The target is the self-protective colicin-like immunity protein from an unclassified Butyrivibrio.

Target sequence: MEKVLGLFKELLQFFKNYGDSRITPQYKSLQGAIEYLESDALEEDKVDCIEACYRSLYPPREGLSEFYVFNKDADRMNEINSELERIKGELGRAVAAVLDQ

Starting antibody Fv, with each chain numbered sequentially: VH: EVQLQESGPSLVKPSQTLSLTCSVTGDPSAIGQLSWIRKFPGNKLEYMGYIQLLGDTYYHPSLKSRISITRDTSKNQYYLQLNSVTTEDTATYYCASEQGYVWGAGTTVTVSS VL: DIVLTQSPATLSVTPGDSVSLSCRASQSIYAGLHWYQQKSHESPRLLIKYASVLESGIPSRFSGSGSGTDFTLSINSVETEDFGMYFCQQFKSYPYTFGGGTKLEIK

Structure prediction before any mutation:
Amino acid sequence: MEKVLGLFKELLQFFKNYGDSRITPQYKSLQGAIEYLESDALEEDKVDCIEACYRSLYPPREGLSEFYVFNKDADRMNEINSELERIKGELGRAVAAVLDQ
Amino acid sequence: EVQLQESGPSLVKPSQTLSLTCSVTGDPSAIGQLSWIRKFPGNKLEYMGYIQLLGDTYYHPSLKSRISITRDTSKNQYYLQLNSVTTEDTATYYCASEQGYVWGAGTTVTVSS
Amino acid sequence: DIVLTQSPATLSVTPGDSVSLSCRASQSIYAGLHWYQQKSHESPRLLIKYASVLESGIPSRFSGSGSGTDFTLSINSVETEDFGMYFCQQFKSYPYTFGGGTKLEIK
Repeated sequence: MEKVLGLFKELLQFFKNYGDSRITPQYKSLQGAIEYLESDALEEDKVDCIEACYRSLYPPREGLSEFYVFNKDADRMNEINSELERIKGELGRAVAAVLDQ
Repeated sequence: EVQLQESGPSLVKPSQTLSLTCSVTGDPSAIGQLSWIRKFPGNKLEYMGYIQLLGDTYYHPSLKSRISITRDTSKNQYYLQLNSVTTEDTATYYCASEQGYVWGAGTTVTVSS
Repeated sequence: DIVLTQSPATLSVTPGDSVSLSCRASQSIYAGLHWYQQKSHESPRLLIKYASVLESGIPSRFSGSGSGTDFTLSINSVETEDFGMYFCQQFKSYPYTFGGGTKLEIK
């Protein structure tokens, strides 16, 4: 639970630094989920919130499956997108662990 | 670091079901979405579909009626099932990580009577 | 579906030559393109990601350029290990698609 919240916050910060209109729905979903997870809601409802938010990050089209950060400097572009891939990988693992409970 | 390895039969008869396994070793979280891709004789590549971390699947429209991609997270294995095969399904089948960063070695399947 | 057209279909060269391979998309895919190399009896290997970013471990003689609809893979001073097939693949829109490939062969 807490690990997923931290990774949602990392991803939100990444979008603040590098995001654009392509991921506005994902940005809003992260904001809402973070607020809900920090509330006094029931643990069962928080788990449902995590699942719903994660699915919204990976819609059938657009979202994190297709998002990358463009930079004219190839080394810089690789650095930025490598950080995104790290966050995505850790988030997927953390979400899977929560939902497998 | 992650590695992918396909396994399954090399020969399947027409009208049968092709079943393949992709085994993951190393860090499975590095996979992301798991895709199945095939290469036909003549070097044409086709992206068959993928399975997302939570189990949702997305299939190429031409395969949607015959394909199934599944997984067993406890075994770090992913499966491809292709029903009602014909000789046109003869290909080398690959599993690959999200965005194609890691590919399996591939397994060649011949569909013949 | 987004169609990727690769040209030439075959490129015959002598080691030491410099070459360029073309991939053209049927609509704009921005920088949403990867380049792969596939040698005989091997799996594809990612060379270039996001049209221009060299993958870790790939020799610096490989480079990629382009955006929108026209993309180029360049090999400066081809080595004998570079012969094989080269594919472009778009990831802008599902279904993701591949080009038909360019065969790089020894002259």

All structures and binding outcomes here are computed predictions, not measurements.

Q: Heavy Gly32 has no steady target contact, and light Tyr96 only grazes target Ser65 and Glu66. What would you expect from leucine in place of each?

A: Expect much stronger binding, and both substitutions are carried forward. Heavy Leu32 rests against target Lys88 and Gly92. Light Leu96 makes no steady contact, but light Tyr94 gains packing and a backbone hydrogen bond with target Glu66. Filling space beside the target helix probably helps, though neither substitution is tested alone.

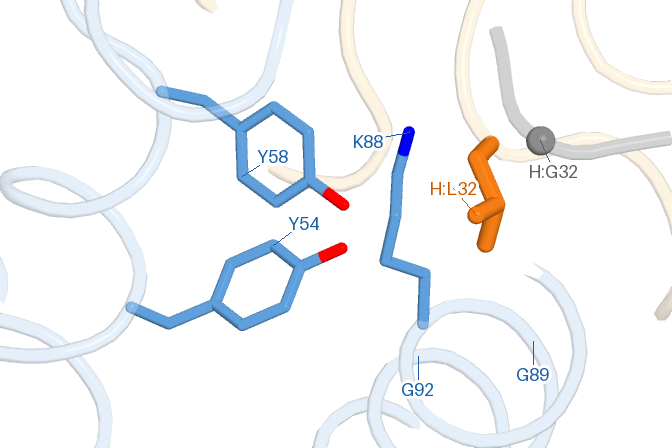
Leucine (orange) in place of heavy Gly32 (gray), with target residues including Lys88 and Gly92 in blue. Dashes in these pictures mark polar contacts in a single prediction; the text follows the consensus of the predictions, so the two can differ.

Q: Heavy Leu54 lies against target Glu51, Tyr54, Arg55 and Leu99, with a backbone hydrogen bond to Arg55. What happens with asparagine in its place?

A: Predicted binding falls far below that of the best design so far, and the binder cannot be placed reliably. A polar amide probably suits this largely nonpolar contact poorly.

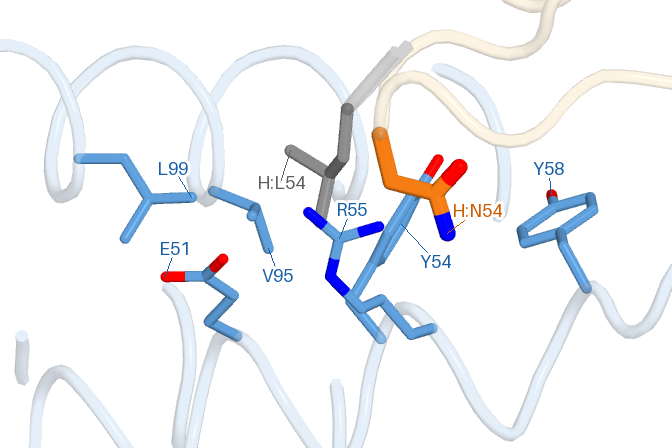
Asparagine in place of heavy Leu54, laid onto the earlier pose near target Tyr54, Arg55 and Leu99.

Q: Light Ser93 brushes target Glu66. Does isoleucine in its place weaken or strengthen the association?

A: It weakens it, in the prediction. Isoleucine only skims target Arg61 and Glu66, while heavy Leu54 loses target Glu51. A hydrophobic group may be poorly suited to these charged neighbours.

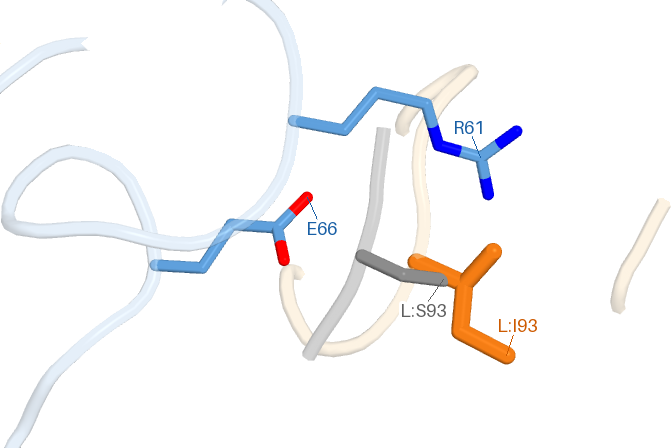
Isoleucine in place of light Ser93, with target Arg61 and Glu66.

Q: Heavy Ser29 hydrogen-bonds to target Arg93, and light Lys92 grazes target Glu66. Does a candidate with asparagine and isoleucine in their respective places bind more poorly, as my colleague thinks?

A: Yes, predicted binding is far weaker. Heavy Asn29 loses the hydrogen bond, light Ile92 meets target Phe70, and the binder shifts. Despite other new contacts, light Ala31 loses its backbone bond to target Tyr68, and heavy Leu54 leaves target Leu99. Either substitution could be responsible.

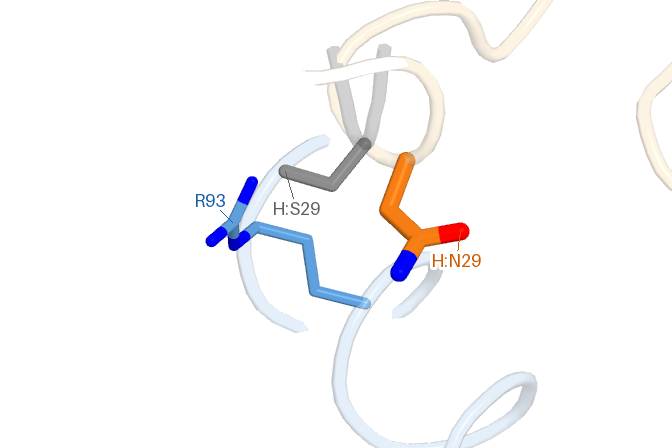
Asparagine in place of heavy Ser29, with target Arg93.

Q: Light Ile29 hardly reaches target Tyr68. What would you expect from tryptophan in its place?

A: Expect weaker binding. Tryptophan adds no real contact, and the backbone hydrogen bond to target Tyr68 passes from light Ala31 to light Tyr30. The bulky ring probably distorts the loop.

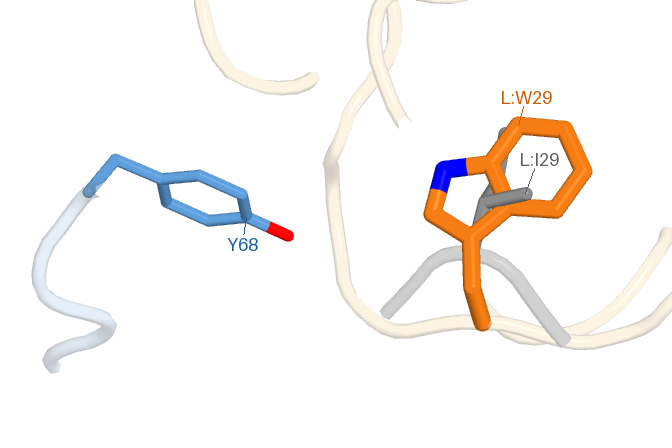
Tryptophan in place of light Ile29, with target Tyr68.

Q: Heavy Leu53 sits against target Tyr54 and Gly92, and light Lys92 brushes target Glu66. What happens with isoleucine in place of the leucine and arginine in place of the lysine?

A: Modelled binding deteriorates sharply. Heavy Ile53 adds target Ala96, and light Arg92 stays peripheral. Some packing appears elsewhere, but heavy Asp27 loses its salt bridge to target Arg93, and heavy Gln52 leaves target Tyr58. Even conservative substitutions can apparently unsettle their neighbours.

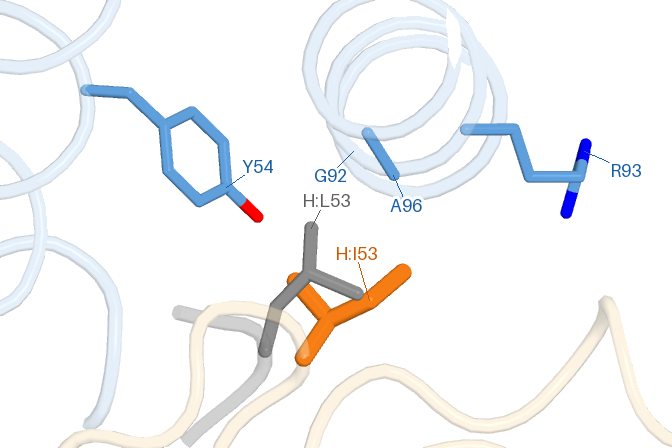
Isoleucine in place of heavy Leu53, with target Tyr54, Gly92 and Ala96.

Q: Light Tyr30 skims target Tyr68, while light Tyr94 contacts target Ser65 and Glu66, with a backbone hydrogen bond to the latter. Do glutamate and lysine in their respective places weaken or strengthen the association?

A: Neither, by prediction, so they are not kept. Light Glu30 remains marginal. Light Lys94 forms a salt bridge with target Glu66 and bonds to the backbone of target Pro60, perhaps just replacing what tyrosine supplied.

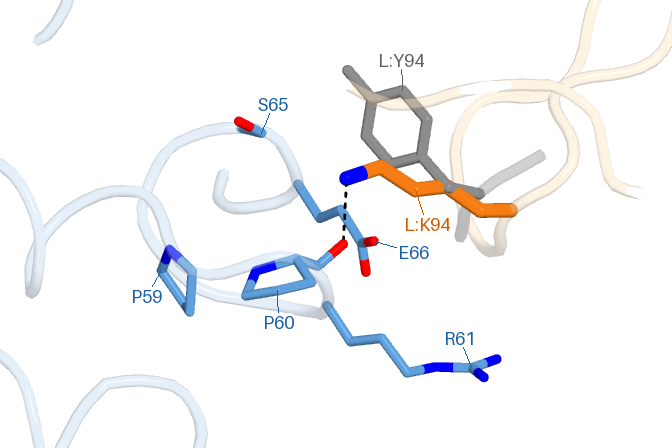
Lysine in place of light Tyr94, with target Pro60, Ser65 and Glu66.

Q: Light Tyr50 nestles against target Tyr68, Met77 and Asn81, and light Ser52 grazes target Ala74 and Met77. My colleague expects poorer binding with lysine in place of this tyrosine and aspartate in place of the serine. Do you agree?

A: The prediction does: binding is far weaker, with no dependable pose. Two charges probably suit this largely nonpolar patch badly, especially with the aromatic ring gone.

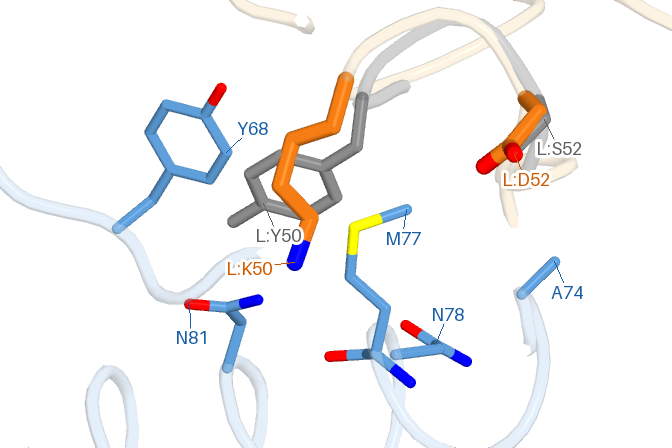
Lysine and aspartate in place of light Tyr50 and Ser52, laid onto the earlier pose near target Tyr68, Ala74 and Met77.

Q: Heavy Leu32 contacts target Lys88 and Gly92, and light Val53 contacts target Ala74 and Asn78. What would you expect from aspartate and leucine in their respective places?

A: Expect much weaker binding, with the binder's placement uncertain. Burying a carboxylate may be costly even beside a lysine, though the larger residue at light 53 could also interfere.

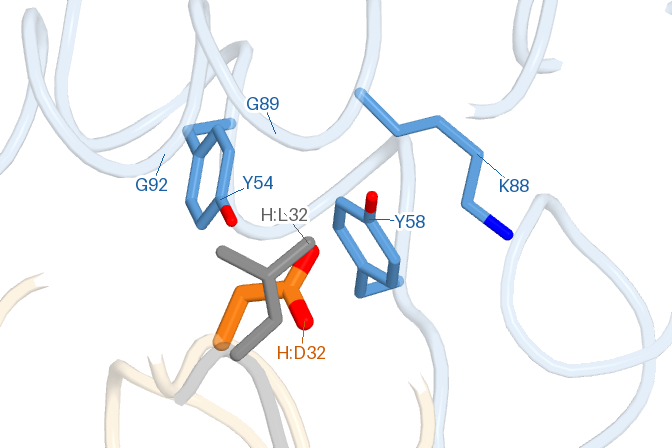
Aspartate in place of heavy Leu32, with target Lys88 and Gly92.

Q: Heavy Gln52 leans on target Tyr58, and light Lys92 skims target Glu66. What happens with valine in place of the former and glutamine in place of the latter?

A: Predicted binding deteriorates. Heavy Val52 has no steady contact, and light Gln92 stays marginal. Heavy Tyr58 gains contacts while heavy Leu54 loses several. Valine may be too short to reach the target's ring.

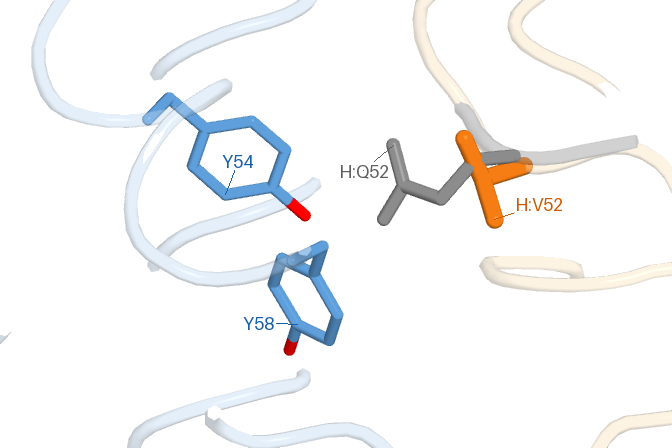
Valine in place of heavy Gln52, with target Tyr54 and Tyr58.

Q: Light Ser52 hardly reaches target Ala74 and Met77, while light Tyr94 touches target Ser65 and has its backbone bond with target Glu66. Do methionine and phenylalanine in their respective places weaken or strengthen the association?

A: They strengthen it in the model, and both join the best design so far. Light Met52 lies across target Lys72, Ala74 and Met77, and light Val53 also gains Met77. Light Phe94 loses the bond and keeps only glancing contacts, so methionine's nonpolar reach is the likelier cause, though it is not isolated.

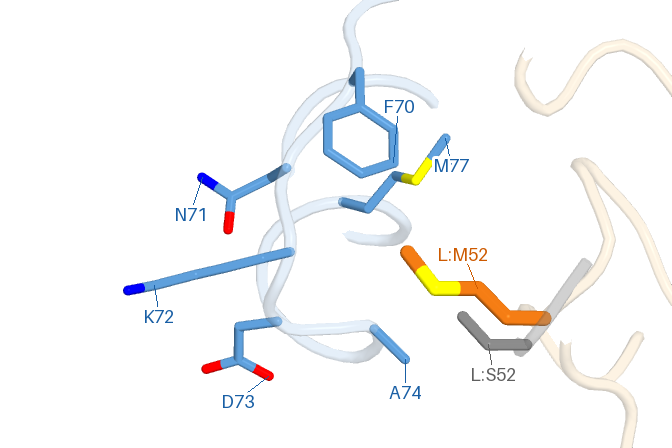
Methionine in place of light Ser52, with target Lys72, Ala74 and Met77.

Q: Heavy Gln52 rests on target Tyr58. Is it true, as my colleague suspects, that aspartate in its place gives poorer binding?

A: Yes, computed binding is weaker. Aspartate makes no steady contact, probably because it is shorter and its charge offers little to an aromatic ring.

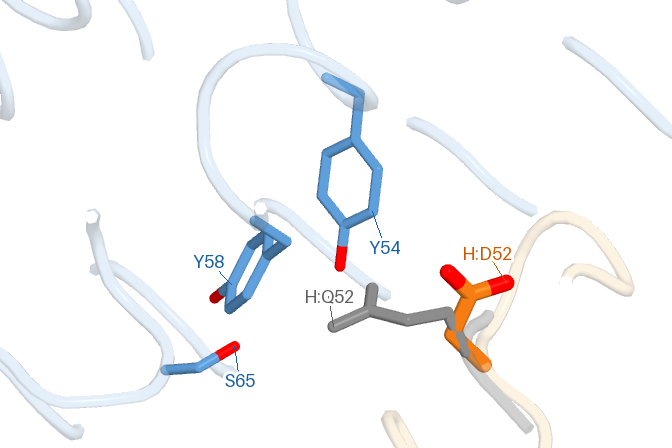
Aspartate in place of heavy Gln52, with target Tyr54, Tyr58 and Ser65.

Q: Heavy Tyr50 only brushes target Pro60 and Ser65. What would you expect from arginine in its place?

A: Expect stronger binding, and this substitution is kept. Arginine forms a salt bridge with target Glu66, and light Phe94 gains a backbone hydrogen bond to target Arg61. A long, positive side chain seems to reach a charge that tyrosine could not use.

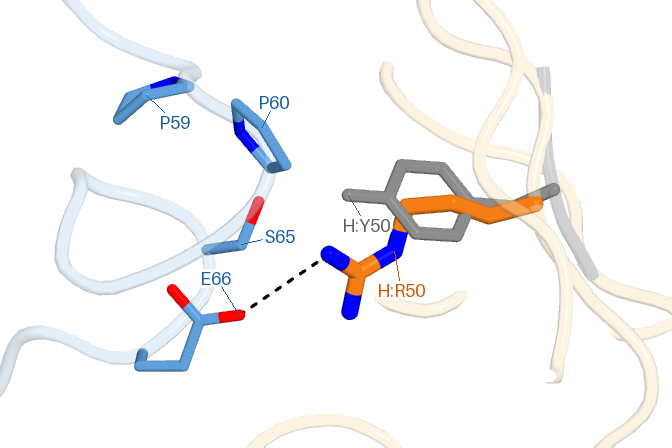
Arginine in place of heavy Tyr50, with target Pro60, Ser65 and Glu66.

Q: Heavy Leu32 contacts target Lys88, while heavy Gln52 rests on target Tyr58 and now bonds to its backbone. What happens with methionine and tryptophan in their respective places?

A: Predicted binding drops steeply. Heavy Met32 touches target Gly92 instead. Heavy Trp52 stays against target Tyr58 but bonds to target Ser65, and light Phe94 loses its bond to target Arg61. The lost backbone bonds may outweigh the new contacts.

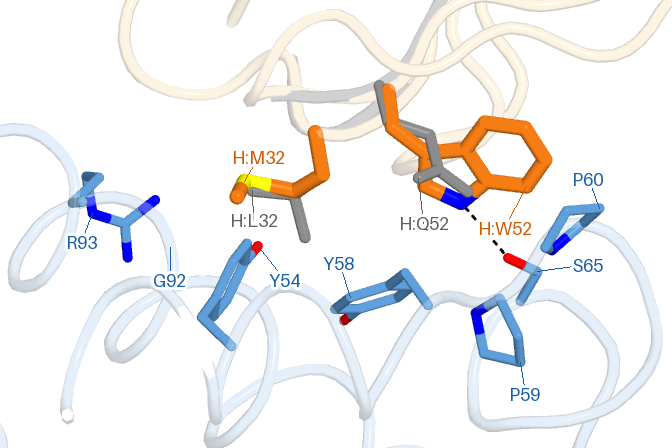
Methionine and tryptophan in place of heavy Leu32 and Gln52, with target Tyr58, Ser65 and Gly92.

Q: Heavy Asp56 forms a salt bridge with target Arg55, and light Tyr50 contacts target Tyr68, Met77 and Asn81. Do tyrosine and tryptophan in their respective places weaken or strengthen the association?

A: They weaken it, as modelled. Light Trp50 keeps the same partners, while heavy Tyr56 trades the salt bridge for a hydrogen bond. That trade may explain the decline, along with light Phe94 losing its bond to target Arg61.

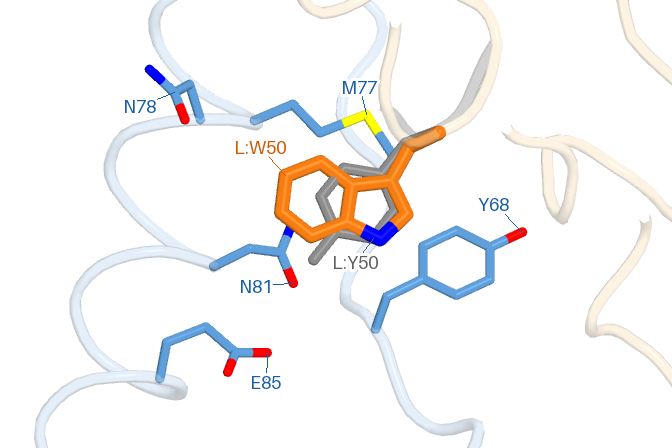
Tryptophan in place of light Tyr50, with target Tyr68, Met77 and Asn81.

Q: Heavy Gln52 both touches and hydrogen-bonds to target Tyr58, and heavy Gln99 grazes target Glu85. My colleague thinks histidine and tyrosine in their respective places would reduce binding. What is your view?

A: Predicted binding is indeed far weaker. Heavy Tyr99 bonds to target Lys88 and the backbone of target Ser65. Heavy His52 meets target Tyr54 and Tyr58 but lacks glutamine's backbone bond, and light Phe94 loses its own. The added bonds apparently cannot repay these losses.

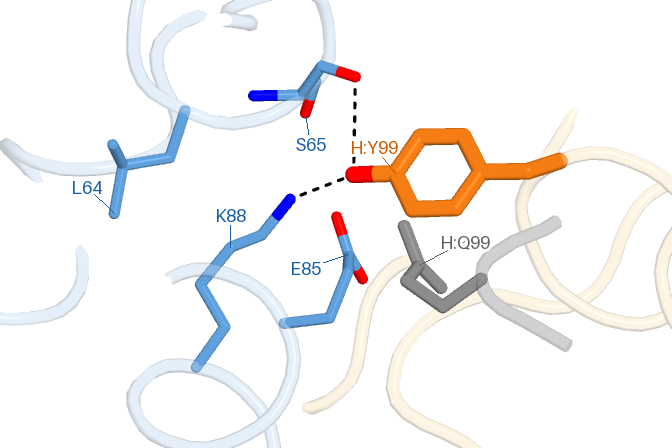
Tyrosine in place of heavy Gln99 near target Ser65 and Lys88, with the old binder laid onto the new pose.

Q: Heavy Gln33 hydrogen-bonds to target Ser65, and light Gly32 has a backbone bond to target Tyr68. What would you expect from aspartate and proline in their respective places?

A: Expect weaker binding. Heavy Asp33 scarcely reaches target Ser65, and light Pro32, which has no backbone NH, merely rests against target Tyr68. Heavy Gln52 redirects its bond from target Tyr58 to Ser65. The disrupted hydrogen bonding is the likely cost.

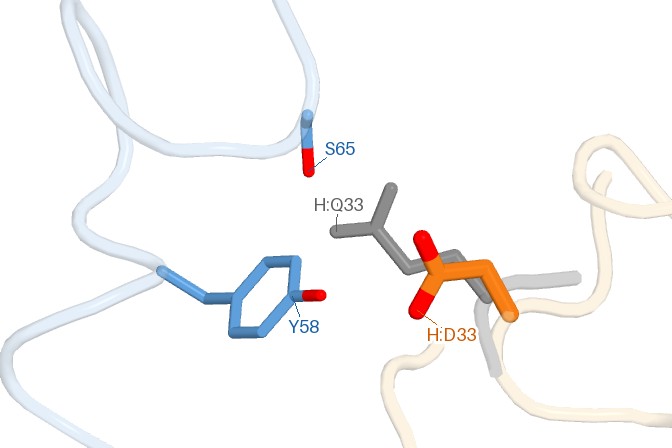
Aspartate in place of heavy Gln33, with target Tyr58 and Ser65.

The best design overall carries the new residues heavy Leu32 and Arg50 and light Met52, Phe94 and Leu96. It is predicted to bind far better than the start, with a confidently modelled interface.

Final sequence: VH: EVQLQESGPSLVKPSQTLSLTCSVTGDPSAILQLSWIRKFPGNKLEYMGRIQLLGDTYYHPSLKSRISITRDTSKNQYYLQLNSVTTEDTATYYCASEQGYVWGAGTTVTVSS VL: DIVLTQSPATLSVTPGDSVSLSCRASQSIYAGLHWYQQKSHESPRLLIKYAMVLESGIPSRFSGSGSGTDFTLSINSVETEDFGMYFCQQFKSFPLTFGGGTKLEIK

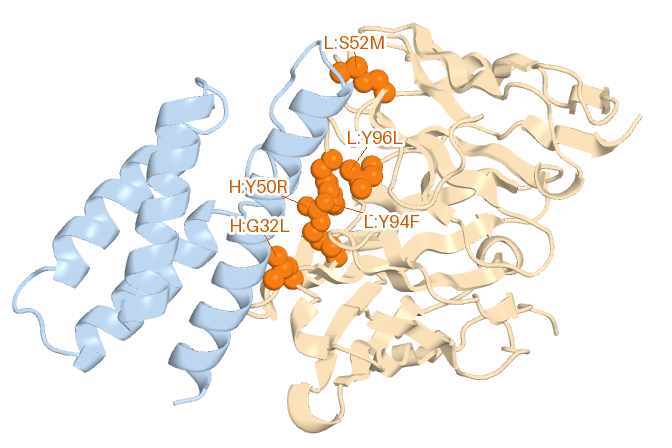
The final complex, with the target pale blue, the binder pale orange and the substituted side chains as orange spheres.

On the heavy chain, the predictions favor leucines at 32, 53 and 54, against the target helices bearing Tyr54, Lys88 and Gly92. They also favor matched charges, heavy Arg50 for target Glu66 and heavy Asp56 for target Arg55. Glutamines at heavy 33 and 52 supply hydrogen bonds to target Ser65 and Tyr58.

On the light chain, they favor aromatic or nonpolar side chains, Tyr50, Met52 and Val53, around target Met77. Small light Ala31 and Gly32 make backbone bonds to target Tyr68, with light Phe91 packed alongside.

They argue against polar or charged replacements at the nonpolar contacts, bulk at light 29, and replacing heavy Gln52 with anything shorter or ring-bearing. Many of these preferences rest on paired substitutions, but new contacts seldom appear worth disturbing established ones.